# An antibody Fv against a cysteine protease inhibitor

An arginine on one strand of this eukaryotic cysteine protease inhibitor meets two acidic side chains of the starting antibody at once. A second arginine sits nearby, and the neighbouring helix offers both acidic and hydrophobic residues.

Target sequence: MSRPGGLGNARPADDEVNLLVAGVKADLENKAGRTFADLKPVSYATQVVAGINYFVKIAVAEGEYIHARIYRDLQRNVSVHSVQTGKSETDELEYF

Starting Fv: VH: QVQLVESGPGRVKPSQTLSLTCTVSGDSISKPFYLWNWIRQPAGKELEWIGRITSIGSTKYNPSLKSRVTISVDRSKNEFSLTLNSVTAADTAVYFCGRALVGEGIDYWGQGTLVTVSS VL: AIQMTQSPSTLSASVGDRVTITCRASQDIDILLAWYQQKPGKAPKLLIYDAAFLQSGVPTRFSGSGSGTEFTLTISSLQPDDFASYYCQQLLSPYTFGRGTKVEIK

All structures here are computed, and each change in binding is a model's estimate of the interface rather than a measurement. Numbering runs sequentially along each chain, not by an antibody scheme. Every round modifies the best design so far, called the incumbent.

Round 1. With heavy-chain F33A + light-chain L32S, the Fv is predicted to bind far more weakly. Phe33, in CDR-H1, rests against the target's Leu20, Gly23, Val24 and Val78, whereas Leu32 has no stable contact. Losing the ring is the likelier cause, but the substitutions are not separated, and the variant cannot be placed reliably on the target. The starting design stays.

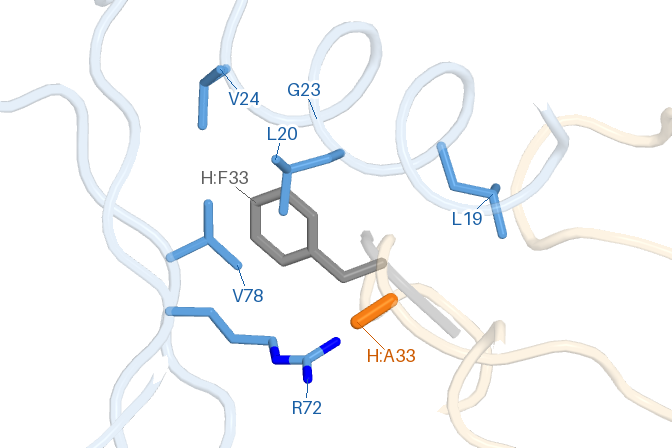
Heavy-chain F33A near target Leu20, Gly23, Val24 and Val78, with the old side chain gray, the new one orange and target residues blue. Here and below, any dashes link polar atoms that lie close in one sampled model; some don't hold up in repeat predictions, and the text doesn't count them.

Round 2. Heavy-chain D107S + light-chain Y95F is expected to reduce affinity sharply. Serine lacks the charge with which Asp107 pairs with target Arg76, and phenylalanine lacks the hydroxyl with which Tyr95 hydrogen-bonds to target Glu16. Either loss could matter, and no dependable model of the complex emerges. Both are dropped.

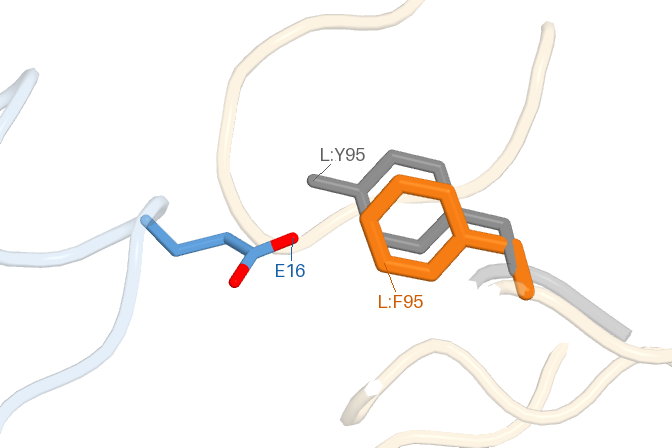
Light-chain Y95F beside target Glu16.

Round 3. Heavy-chain L101F is expected to be a much stronger binder. In CDR-H3, Leu101 lies against the target's Arg72 and Arg76; phenylalanine keeps both and reaches Val78. A flat ring suits arginine side chains and covers more nonpolar surface, which plausibly outweighs the contacts that heavy-chain Glu104 and light-chain Tyr49 and Gln55 give up at Arg76. Heavy-chain Ile56 also gains contact with target Leu19. This becomes the incumbent.

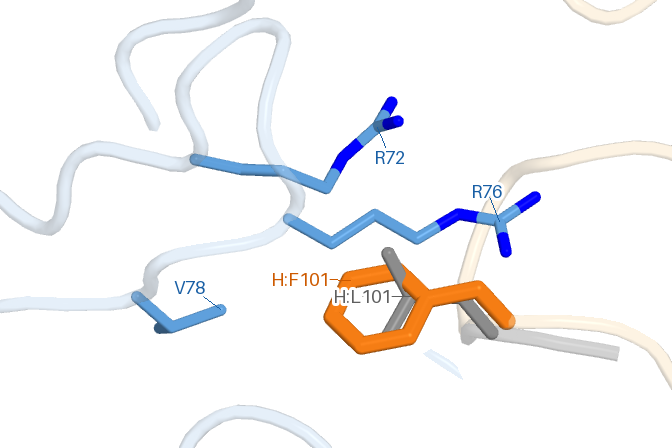
Heavy-chain L101F with target Arg72, Arg76 and Val78.

Round 4. Light-chain F53Y is predicted to bind more weakly. Phe53, in CDR-L2, covers the target's Val48, Gly51, Ile52 and Leu74. Tyrosine hydrogen-bonds to the backbone of Val49 but retains only Leu74 from that patch, so the new bond apparently fails to repay the lost packing. Phe53 stays.

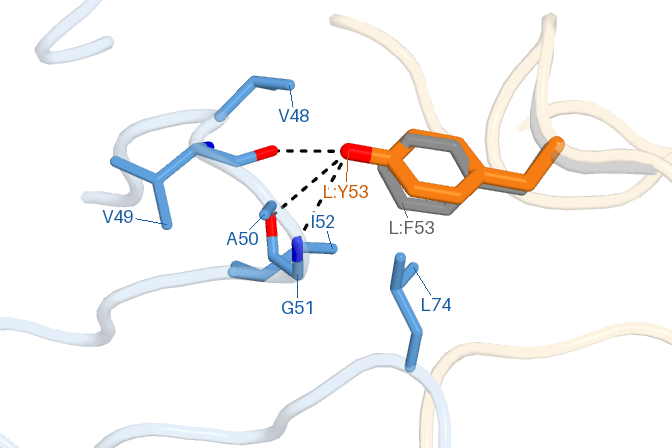
Light-chain F53Y among target Val48, Val49, Gly51, Ile52 and Leu74.

Round 5. Heavy-chain I56L + E104T leaves predicted affinity about the same. Leu56 touches target Leu19 as isoleucine does. Thr104 replaces salt bridges to target Arg72 and Arg76 with a hydrogen bond to Arg76, and heavy-chain Asp107 loses its bridge too. Light-chain Tyr49 and Gln55 return to Arg76, perhaps compensating. Neither substitution is kept.

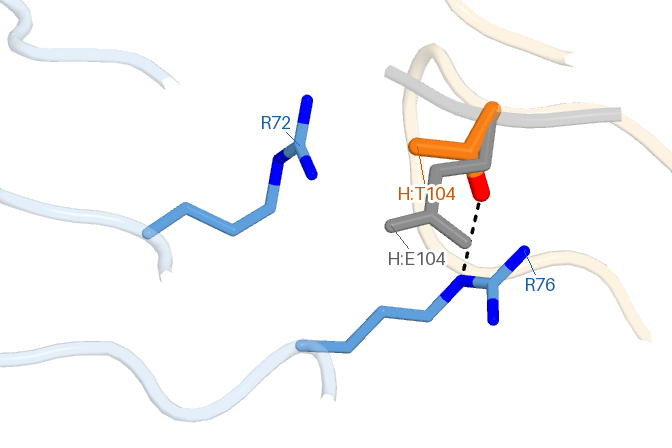
Heavy-chain E104T facing target Arg72 and Arg76.

Round 6. Light-chain Y49F is expected to reduce affinity. This framework tyrosine only grazes target Arg72 and Leu74, and phenylalanine grazes Arg72 alone. So small a change in contacts does not explain the loss. The incumbent stands.

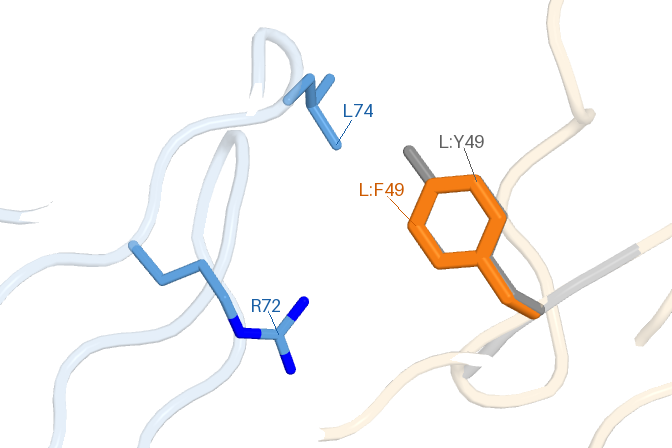
Light-chain Y49F near target Arg72 and Leu74.

Round 7. For heavy-chain D107E, predicted binding is essentially unchanged. The longer acid still pairs with target Arg76, suggesting that either length serves. In the light chain, Gln55 gains a hydrogen bond to Arg76, while Asp30 and Asp50 lose contact with target Thr46 and Ile52, respectively. Asp107 is retained.

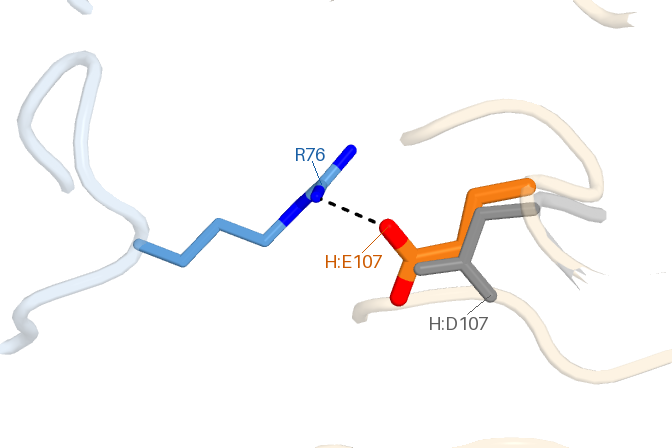
Heavy-chain D107E beside target Arg76.

Round 8. Heavy-chain I56V + F101I is expected to give a far weaker binder. The pair shortens the side chain on target Leu19 and removes the ring lying across Arg72, Arg76 and Val78. Round 3 makes the ring the natural suspect, but the modelled complex is too uncertain to show new contacts, and valine may contribute. Both are discarded.

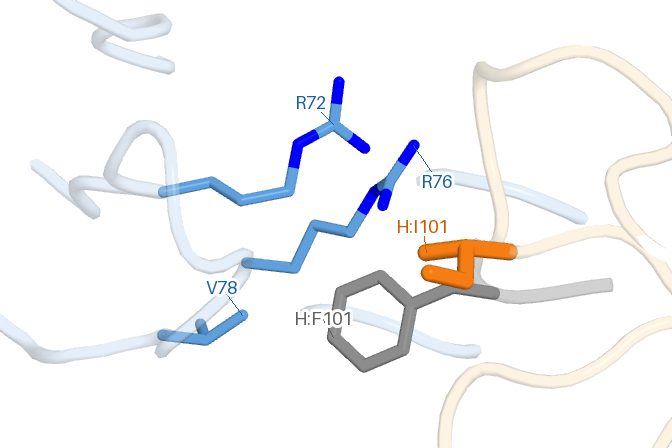
Heavy-chain F101I with target Arg72, Arg76 and Val78.

Round 9. Heavy-chain F33H is predicted to bind more weakly. Histidine keeps the target's Leu20, Gly23 and Val78 but misses Val24, and contacts around Arg76 rearrange. A smaller, more polar ring probably fills this hydrophobic spot less well. The incumbent is unchanged.

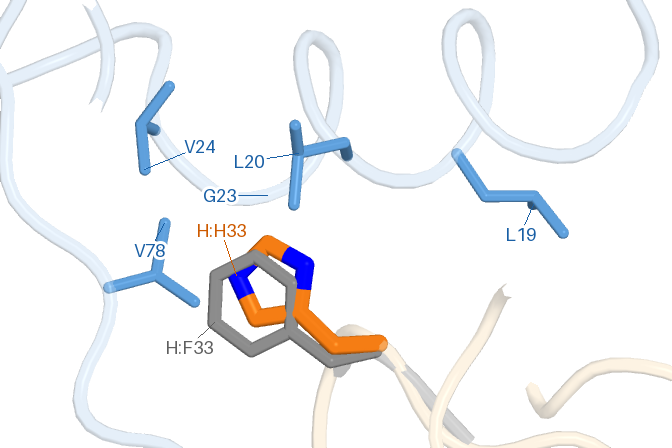
Heavy-chain F33H against target Leu20, Gly23, Val24 and Val78.

Round 10. Heavy-chain F33W is expected to be a weaker binder. Tryptophan adds a hydrogen bond to the backbone of target Leu20, yet it too loses Val24 and shifts the contacts at Arg76. With both a smaller and a larger ring falling short, phenylalanine's shape and lack of polarity seem to fit best, and it stays.

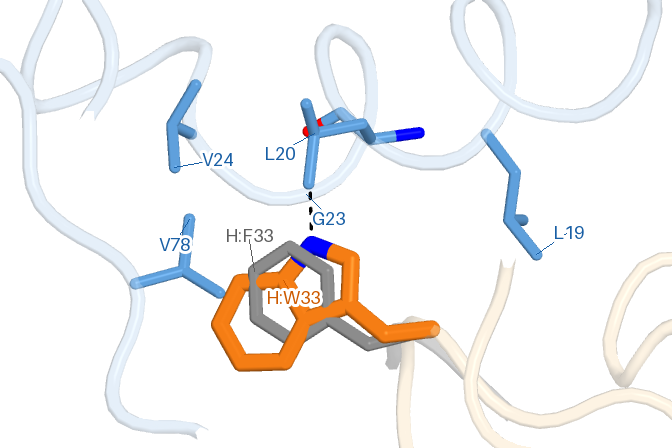
Heavy-chain F33W against target Leu20, Gly23, Val24 and Val78.

Round 11. Light-chain L32A makes no appreciable difference to predicted affinity. Leu32, in CDR-L1, merely brushes target Arg11, and alanine has no consistent contact. This tolerance hints that F33A drives the loss in round 1, although serine itself is never tested alone. Leu32 remains.

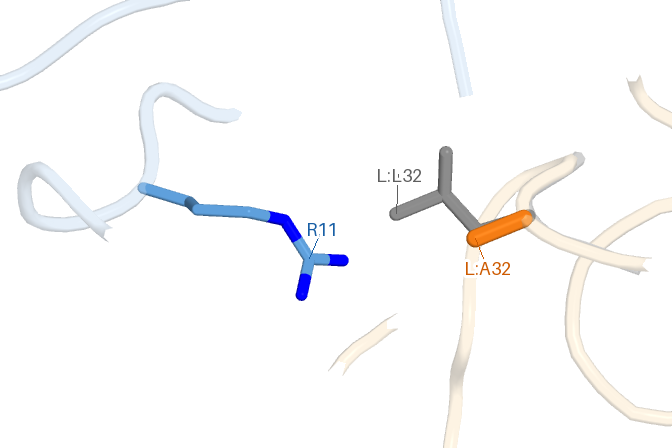
Light-chain L32A near target Arg11.

Round 12. Light-chain L92Y is predicted to bind about as tightly as the incumbent. Both side chains lean on Arg11 in a target loop, so the larger ring in CDR-L3 finds no new partner. It is not adopted.

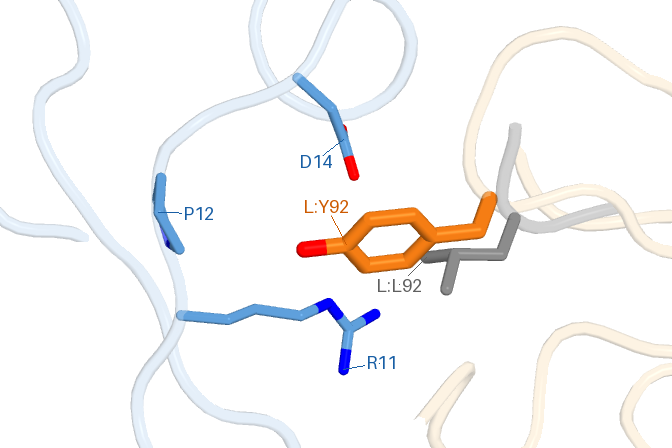
Light-chain L92Y with target Arg11, Pro12 and Asp14.

Round 13. Under heavy-chain S58G, expected affinity holds level. Ser58, in CDR-H2, has only a glancing contact with target Asp15, which glycine loses. Heavy-chain Lys60 also lets go of Asp15, suggesting that its salt bridge contributes little here. Serine is kept.

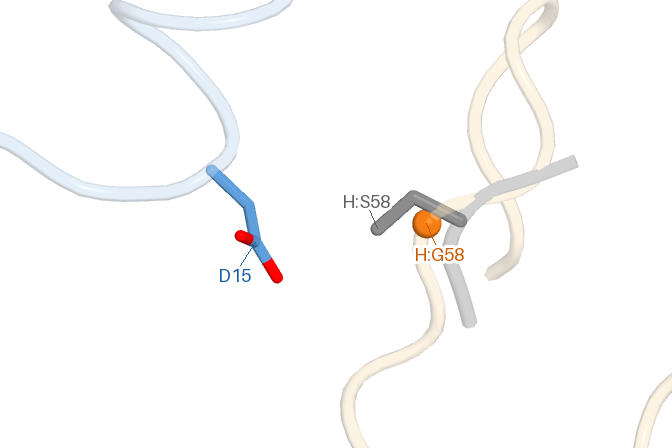
Heavy-chain S58G near target Asp15.

Round 14. Heavy-chain P32K + I56L is expected to enhance affinity. Pro32 hardly reaches target Gly23, whereas lysine lies against it and hydrogen-bonds to its backbone. Leu56 stays on target Leu19, and at Asp15 a hydrogen bond from heavy-chain Ser58 replaces the Lys60 salt bridge. The new contact with the helix is an attractive explanation, but neither substitution is tested alone. Both enter the incumbent.

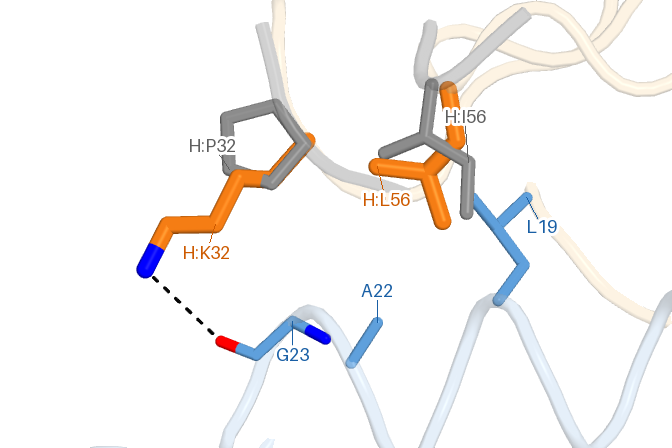
Heavy-chain P32K + I56L with target Leu19, Ala22 and Gly23.

Round 15. On this background, light-chain Y49F is predicted to bind more weakly. The faint contact with target Leu74 disappears as in round 6, while light-chain Ile31 gains target Ile52 and heavy-chain Glu104 stops packing against Arg76. The repeat suggests that the hydroxyl matters, though the contacts do not show why. Tyr49 stays.

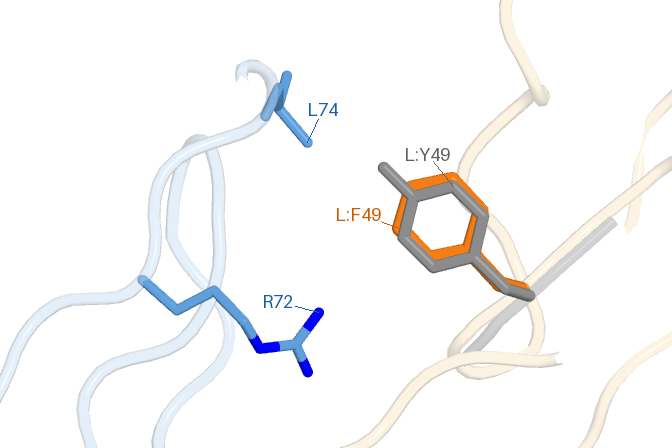
Light-chain Y49F beside target Arg72 and Leu74.

Round 16. Heavy-chain G103F is expected to be a stronger binder. Gly103, in CDR-H3, only skims target Tyr54 and Arg72. Phenylalanine reaches Glu16, Val17 and Leu20 on the helix and Tyr44 and Tyr54 on the strands, apparently filling a largely hydrophobic space between them. Heavy-chain Val102 loses its backbone hydrogen bond to Arg72, while light-chain Tyr49 and Gln55 regain Arg76. The substitution is carried forward.

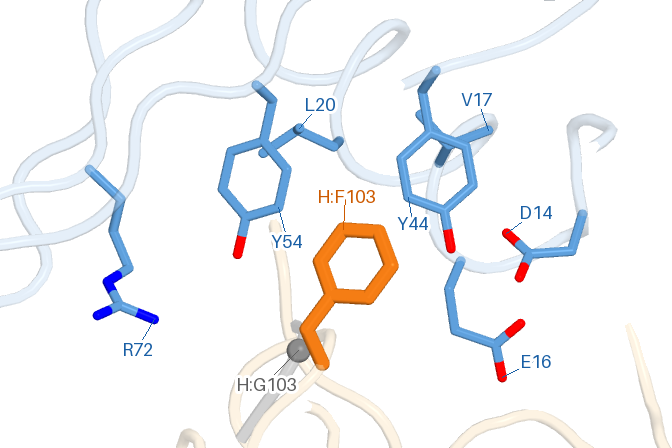
Heavy-chain G103F among target Glu16, Val17, Leu20, Tyr44, Tyr54 and Arg72.

The best design overall carries heavy-chain P32K + I56L + L101F + G103F and the original light chain. It is predicted to bind far more tightly than the start, with a confidently modelled interface.

Final Fv: VH: QVQLVESGPGRVKPSQTLSLTCTVSGDSISKKFYLWNWIRQPAGKELEWIGRITSLGSTKYNPSLKSRVTISVDRSKNEFSLTLNSVTAADTAVYFCGRAFVFEGIDYWGQGTLVTVSS VL: AIQMTQSPSTLSASVGDRVTITCRASQDIDILLAWYQQKPGKAPKLLIYDAAFLQSGVPTRFSGSGSGTEFTLTISSLQPDDFASYYCQQLLSPYTFGRGTKVEIK

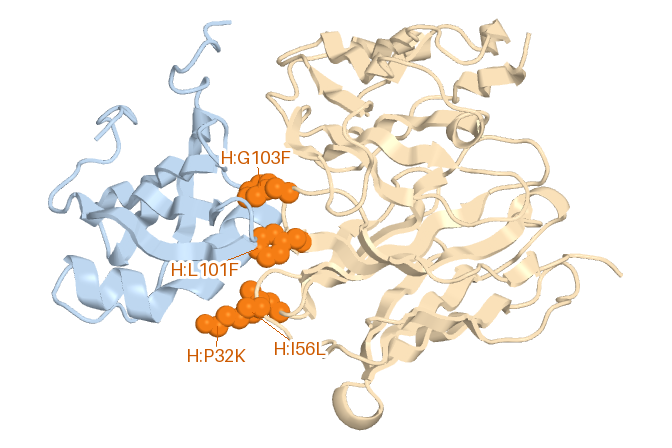
The final complex, with the target pale blue, the binder pale orange and side chains that differ from the start as orange spheres.

For this target, the predictions favor phenylalanine at four positions: heavy-chain 33 against target Leu20 and Val24, heavy-chain 101 across Arg72, Arg76 and Val78, heavy-chain 103 between helix and strands, and light-chain 53 over Val48, Ile52 and Leu74. Along the helix, they favor heavy-chain Lys32 together with Leu56.

Polar partners surround these rings in the final model. Heavy-chain Glu104 and light-chain Asp50 meet the target's strand arginines, while heavy-chain Arg52 and Lys60 and light-chain Tyr95 meet the helix acids, Asp15 and Glu16. Some salt bridges appear dispensable, and light-chain 32 and 92 and heavy-chain 58 tolerate the substitutions tried.

The predictions argue against trading ring packing for a hydrogen bond at heavy-chain 33 or light-chain 53, shrinking the rings at heavy-chain 33 or 101, removing the hydroxyl of light-chain Tyr49, or stripping the polar groups from heavy-chain Asp107 and light-chain Tyr95 together.